The starting design is an antibody Fv, made of a heavy chain (HC) and a light chain (LC), and it has no well-defined way of sitting on its target, a DUF4143 domain-containing protein from Pseudomonadota. All structures and outcomes described here are computed, and none was measured in an experiment.

Target sequence: MEVDFVLESTDRQLIGIEVKAAATVTHDDFRGLKKLQTLTGKRFVSGIVLHDGDQALPFGEGLWAVPFAML

Starting design: VH: EVQLVQSGAEVKKPGESLKISCKGSGYTLGVFYIGWVRQMPGKGLEWMGVILVVYSAARYSPSFQGQVTISADKSISTAYLQWSSLKASDTAMYYCARRDLKFTKGNLYLGKDVWGKGTTVTVSS VL: QSVLTQPPSASGTPGQRVTISCSGSSSKIISYEVYWYQQLPGTAPKLFIYRNNQRASGVPDRFSGSKSGTSASLAISGLRSEDEADYYCAAINSSEGHKVFGTGTKVTVL

Backbone model:
Amino acid sequence: MEVDFVLESTDRQLIGIEVKAAATVTHDDFRGLKKLQTLTGKRFVSGIVLHDGDQALPFGEGLWAVPFAML
Amino acid sequence: EVQLVQSGAEVKKPGESLKISCKGSGYTLGVFYIGWVRQMPGKGLEWMGVILVVYSAARYSPSFQGQVTISADKSISTAYLQWSSLKASDTAMYYCARRDLKFTKGNLYLGKDVWGKGTTVTVSS
Amino acid sequence: QSVLTQPPSASGTPGQRVTISCSGSSSKIISYEVYWYQQLPGTAPKLFIYRNNQRASGVPDRFSGSKSGTSASLAISGLRSEDEADYYCAAINSSEGHKVFGTGTKVTVL
């Protein structure tokens, strides 16, 4: 399973995070996060690819590309 | 009740090292990032970089790459900004900030941000 | 040299509309999303506008943002004395993945 980070809340909910050093994000970049979503079922809240681009974009149910510099 | 608490004011001489801190409180899972912003006296805001605290993964503005080190200690929810050798031009206010990000099933909400009160650094001979 | 240029100052009387421009030096700096921050004297900045035109939580609806090409604008309608502050735009340089703040605009209420 190729997910850079998995965060777990006290309520056992999960957020998966991948880091990509590029501005362009594709559906293939979510492959590890989709596997995590399938394996963890209802515990999975969101999967995030952090990228060097400038736009937050949805990539399906609970999956997002989020700029590193958005903060 | 999320807060960012920054370390106190610093008065230093050129050539000295310095490490200032930014500690998250309120014990929330929502603190993914800490960003650092410089404001020189009477000047505007400059984005220095950001760190993903839980994994110490940092990104820098080109202007600050190699000039400072951004690091974190996730066990105490703290980010750091560090100089190995200070210059007089490093005299400034340094803010840390995070944005309140909320994830629900199918949605990402971008709300207001949280900023520390700043750390004044004065470098003079 | 990515620069977000703002006028150094803007002013108005109470009730007037004030606009602040933010111009990018290239299309790579203002391509998608522009942010606006307010900084009151002696305080940390606050996010006011994100995603070009979305108000942050708690921001009055008299603040609005817009974007066209490599240019963006913050408008303050119904200017009030508490709006006297420095205002900064910001955008992400899409080729390098870092944020850039604008040069800043001091808004004075006359």

Residues are numbered sequentially along each chain, not by an antibody convention. Binder residues carry HC or LC, and all others belong to the target. Each round mutates the best design so far, the incumbent, and is compared with it.

What happens when HC lysine 105, in CDR-H3, is changed to arginine? Predicted affinity is essentially unchanged. Arginine keeps the positive charge and offers more hydrogen-bond donors, but it finds no consistent partner on the target. The starting design remains the incumbent.

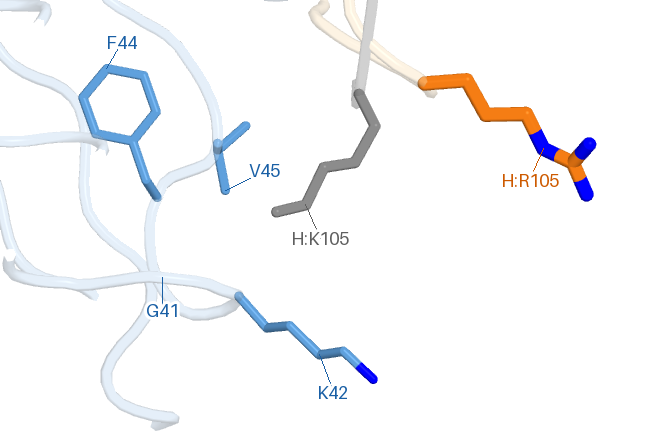
HC lysine 105 to arginine near target Lys42, Phe44 and Val45, with the old side chain in gray, the new one in orange and target residues in blue. Dashes in these pictures mark polar contacts in a single prediction; some don't hold up in repeat predictions, and the text doesn't count them.

How does the design respond to HC lysine 105 to methionine? Again, predicted affinity holds level. Methionine is long and flexible like lysine but uncharged, and it too makes no lasting contact. Since neither keeping nor removing the charge matters, this side chain probably contributes little at this stage. HC Lys105 stays.

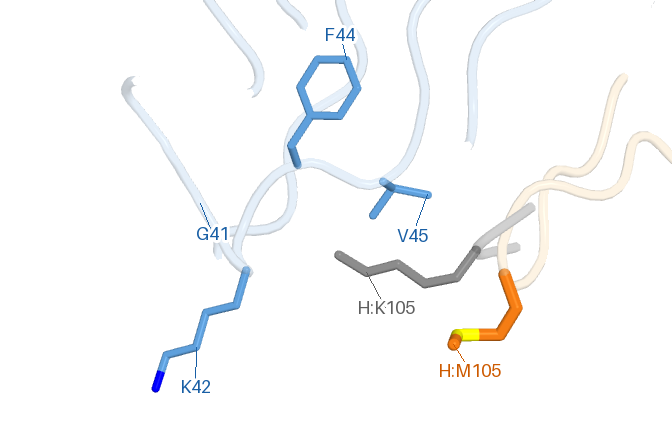
HC lysine 105 to methionine, with target Lys42, Phe44 and Val45.

What comes of pairing LC isoleucine 92 to phenylalanine with LC lysine 99 to leucine? There is neither a predicted gain nor a loss. Both mutations add hydrophobic surface to CDR-L3, which generally pays only when there is a matching surface to bury it against. The binder's placement is uncertain before and after, so no contacts can be assigned, and the pair is dropped.

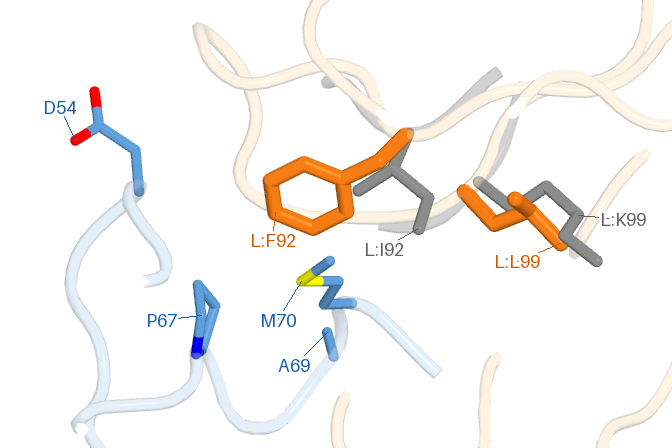
LC isoleucine 92 to phenylalanine and LC lysine 99 to leucine, with the old binder laid onto the new pose, near target Asp54, Pro67, Ala69 and Met70.

How does HC arginine 59 to phenylalanine fare together with HC phenylalanine 103 to tyrosine? The design is predicted to bind more weakly. The first mutation removes a positive charge from CDR-H2, and the second adds a hydroxyl to a ring in CDR-H3. With the pose still unsettled, contacts cannot explain the result, and either mutation could be responsible. Neither is kept.

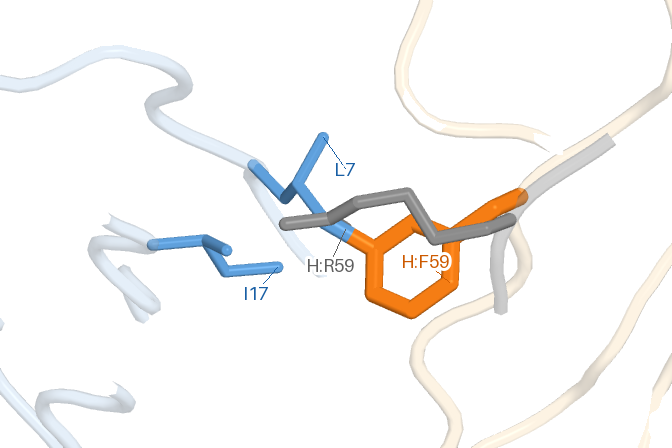
HC arginine 59 to phenylalanine, with the old binder laid onto the new pose, near target Leu7 and Ile17.

What follows from HC threonine 104 to asparagine combined with LC glutamate 33 to serine? Predicted affinity increases. In place of an undefined pose, LC Ser33 in CDR-L1 now has a backbone hydrogen bond with Asp54, in a target loop, while HC Asn104 in CDR-H3 has no regular partner. A glutamate would tend to repel an aspartate, so a small neutral serine plausibly lets the two loops approach. That is an inference, because the mutations are not tested separately. Both enter the new incumbent.

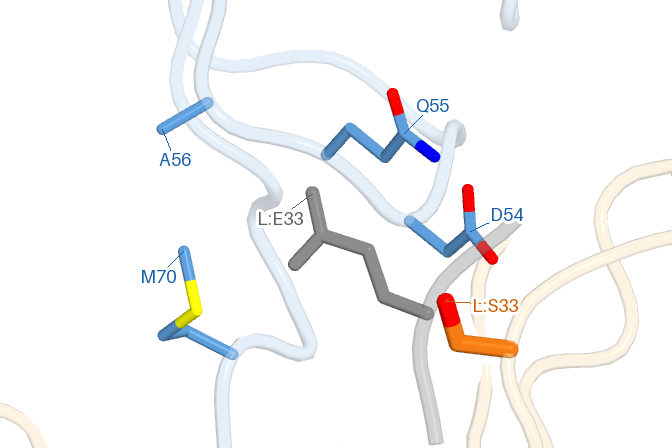
LC glutamate 33 to serine, with target Asp54, Gln55, Ala56 and Met70.

Next door in CDR-L1, what does LC tyrosine 32 to glutamine do? Predicted affinity rises. The tyrosine only grazes target Asp54, whereas the glutamine rests against it. A slimmer, flexible polar side chain may fit beside this charged loop residue more easily than a rigid ring does. LC Gln32 is carried forward.

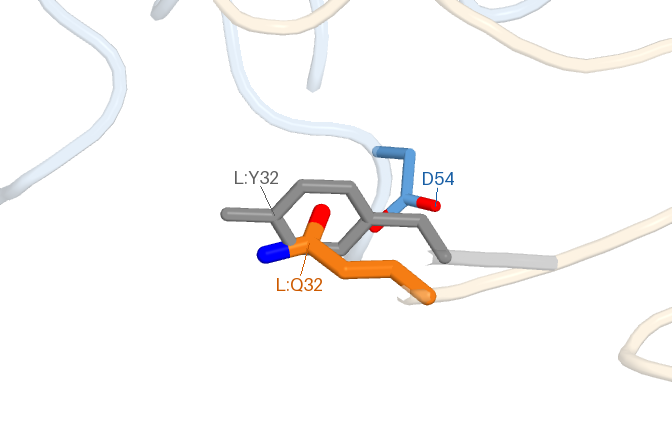
LC tyrosine 32 to glutamine beside target Asp54.

What is the effect of HC tyrosine 55 to isoleucine, in CDR-H2? This design is predicted to bind more tightly. The tyrosine lies against target Phe5 and Val19, and the isoleucine keeps Phe5 while trading Val19 for Ile17. All are hydrophobic strand residues, a natural match for a branched aliphatic side chain.

Other contacts shift too. HC Val54 leaves Phe5, HC Ala57 meets Phe68, and HC Arg99 gains a hydrogen bond to the backbone of Met70. The benefit may therefore come partly from how the whole binder settles. HC Ile55 joins the incumbent.

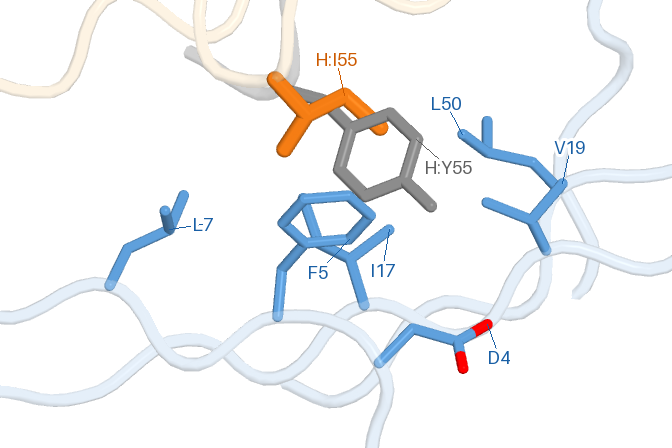
HC tyrosine 55 to isoleucine among target Phe5, Leu7, Ile17 and Val19.

In CDR-H3, what results from HC phenylalanine 103 to valine? Predicted affinity falls. The phenylalanine spans target Ile15, Ser46 and Ile48, all on strands. The valine touches Val45 and Ser46 but reaches neither isoleucine, so it seems too short to cover this largely hydrophobic patch. The incumbent keeps HC Phe103.

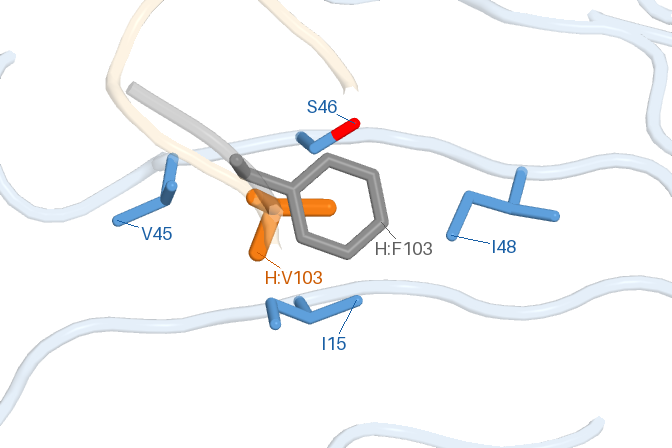
HC phenylalanine 103 to valine, with target Ile15, Val45, Ser46 and Ile48.

How does HC valine 50 to tryptophan, in CDR-H2, play out? The result is a predicted loss. The valine makes only light contact with the target's terminal loop, at Phe68, Ala69 and Leu71. The tryptophan presses against Phe68, Ala69 and Met70 and hydrogen-bonds to the Phe68 backbone, and LC Gln32 picks up Gln55.

Target Leu71, however, loses its contacts with HC Tyr33 and HC Ala97, along with the hydrogen bond from HC Trp47 to its backbone. The large ring probably displaces Leu71, at a cost the new contacts do not repay. A mutation can look attractive locally and still harm the interface. HC Val50 stays.

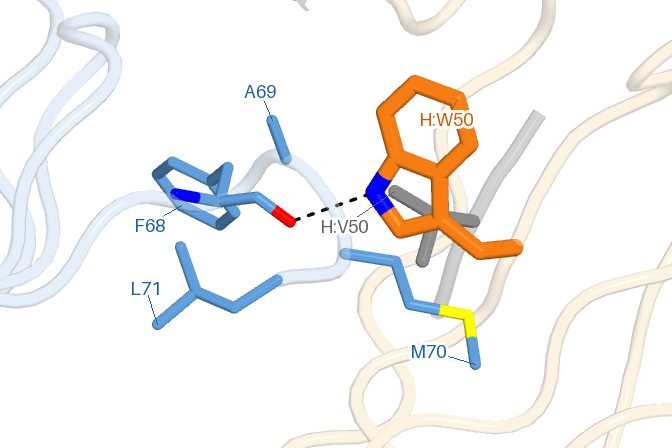
HC valine 50 to tryptophan beside target Phe68, Ala69, Met70 and Leu71.

What about HC phenylalanine 103 to leucine? Predicted affinity stays about the same. Leucine reaches target Ile15, Ser46 and Ile48 just as phenylalanine does, although HC Leu29 slips away from Ile15. Set beside the valine result, this suggests that the position needs hydrophobic reach more than an aromatic ring. The incumbent is unchanged.

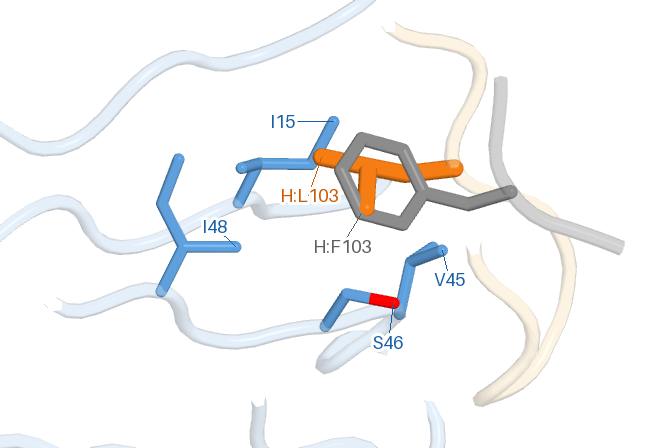
HC phenylalanine 103 to leucine, with target Ile15, Ser46 and Ile48.

What happens if HC phenylalanine 103 to valine is joined by LC serine 94 to glycine? Predicted affinity is lower. The valine retains only target Ser46, again missing both isoleucines. HC Leu29 loses Ile15, and HC Gly106 loses its backbone hydrogen bond with Trp64. In CDR-L3, the glycine skims Ala23, Asp52 and Gly53, much as the serine does. Since valine alone also gives a predicted loss, it is the likelier cause, and the glycine does not make up for it. The pair is discarded.

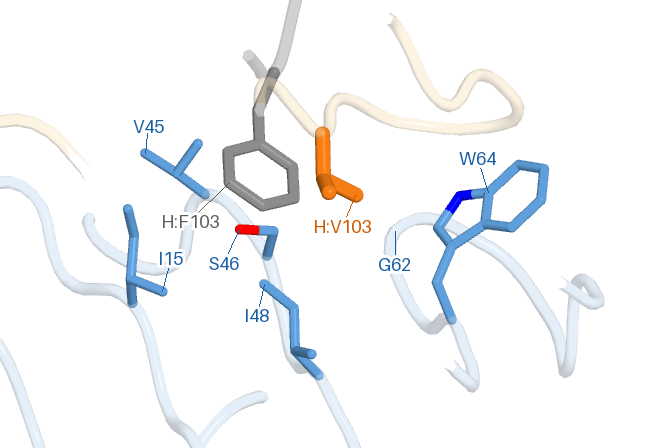
HC phenylalanine 103 to valine in the double mutant, with target Ile15, Ser46, Ile48 and Trp64.

Where does HC arginine 99 to isoleucine, in CDR-H3, lead? Predicted affinity decreases. The arginine both leans on target Leu71 and hydrogen-bonds to the Met70 backbone. Isoleucine preserves the Leu71 contact, but its side chain cannot form hydrogen bonds. New hydrogen bonds from LC Ser31 and LC Gln32 to Asp54, and an LC Gln32 contact with Gln55, do not compensate. A long, polar-tipped side chain appears to suit this spot better, and HC Arg99 is retained.

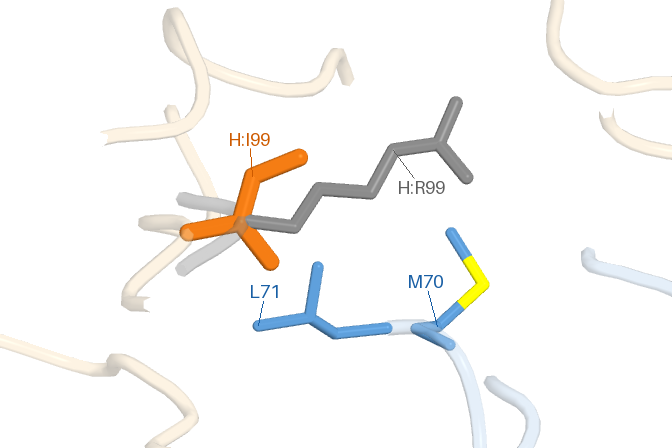
HC arginine 99 to isoleucine beside target Met70 and Leu71.

What does HC alanine 58 to leucine bring to CDR-H2? Predicted affinity shows no real change. Both side chains merely brush target Phe68, so the extra bulk apparently finds nothing to fill. HC Leu29 also loses its contact with Ile15. The alanine stays.

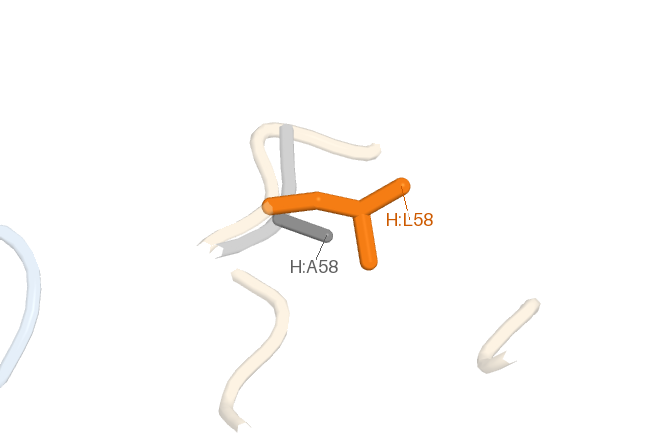
HC alanine 58 to leucine, with no target residue close enough to be drawn.

How does the design fare with HC isoleucine 34 to valine plus LC serine 94 to glycine? Predicted affinity is higher. The mutated sites themselves offer little explanation. HC residue 34, in CDR-H1, remains on the fringe of target Leu71, and LC residue 94 stays in faint contact with Ala23, Asp52 and Gly53.

Elsewhere, HC Leu29 gains contacts with Leu7, Glu8 and Gln13, while HC Arg99 gives up its hydrogen bond to Met70, so that bond is evidently not indispensable. The smaller side chains may allow the loops to settle differently, but neither mutation can be credited alone. Both are adopted.

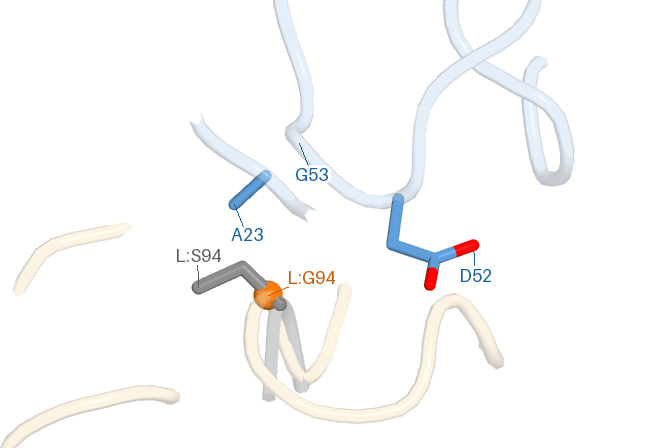
LC serine 94 to glycine near target Ala23, Asp52 and Gly53.

What is the outcome of HC asparagine 107 to serine, in CDR-H3? Predicted affinity is much as before. Either small polar residue sits at the edge of target Trp64 and hardly engages it, which may be why the exchange matters so little. HC Asn107 remains.

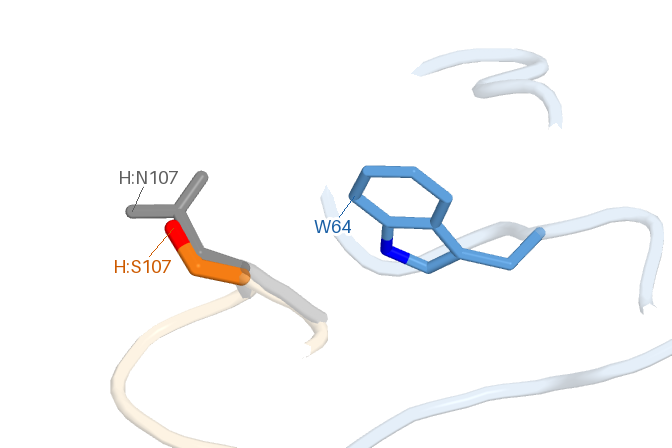
HC asparagine 107 to serine near target Trp64.

The best design overall is thus the incumbent carrying HC Val34, Ile55 and Asn104 with LC Gln32, Ser33 and Gly94. Its predicted affinity is far higher than that of the starting design, although its modelled interface is only moderately certain.

Final design: VH: EVQLVQSGAEVKKPGESLKISCKGSGYTLGVFYVGWVRQMPGKGLEWMGVILVVISAARYSPSFQGQVTISADKSISTAYLQWSSLKASDTAMYYCARRDLKFNKGNLYLGKDVWGKGTTVTVSS VL: QSVLTQPPSASGTPGQRVTISCSGSSSKIISQSVYWYQQLPGTAPKLFIYRNNQRASGVPDRFSGSKSGTSASLAISGLRSEDEADYYCAAINGSEGHKVFGTGTKVTVL

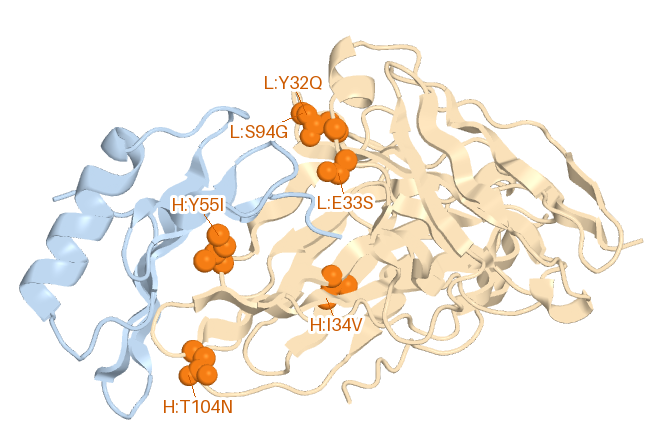
The whole final complex, with the target in pale blue, the binder in pale orange and the side chains that differ from the start as orange spheres.

What, then, does this target want from a binder? On its strands, the predictions favor hydrophobic side chains of suitable size: isoleucine at HC 55 against Phe5 and Ile17, and phenylalanine or leucine at HC 103 across Ile15, Ser46 and Ile48. In the final model, HC Leu29 covers Leu7, Ile15 and their neighbors, while HC Gly106 and HC Leu108 engage Trp64.

At the target's terminal loop, the predictions favor leaving room for Leu71. HC Tyr33, HC Ala97, HC Arg99 and LC Lys99 surround it, and HC Trp47 hydrogen-bonds to its backbone, an arrangement compatible with a modest valine at HC 50. Around the acidic loop, they favor neutral polar residues at LC 32 and LC 33 facing Asp54, and the final model adds a salt bridge from HC Arg59 to Asp52.

The predictions argue against shortening HC 103 to valine, crowding HC 50 with tryptophan and replacing HC Arg99 with isoleucine, and more tentatively against a negative charge beside Asp54. They show little to gain from the mutations tried at HC 58, HC 105 and HC 107, which hardly meet the target.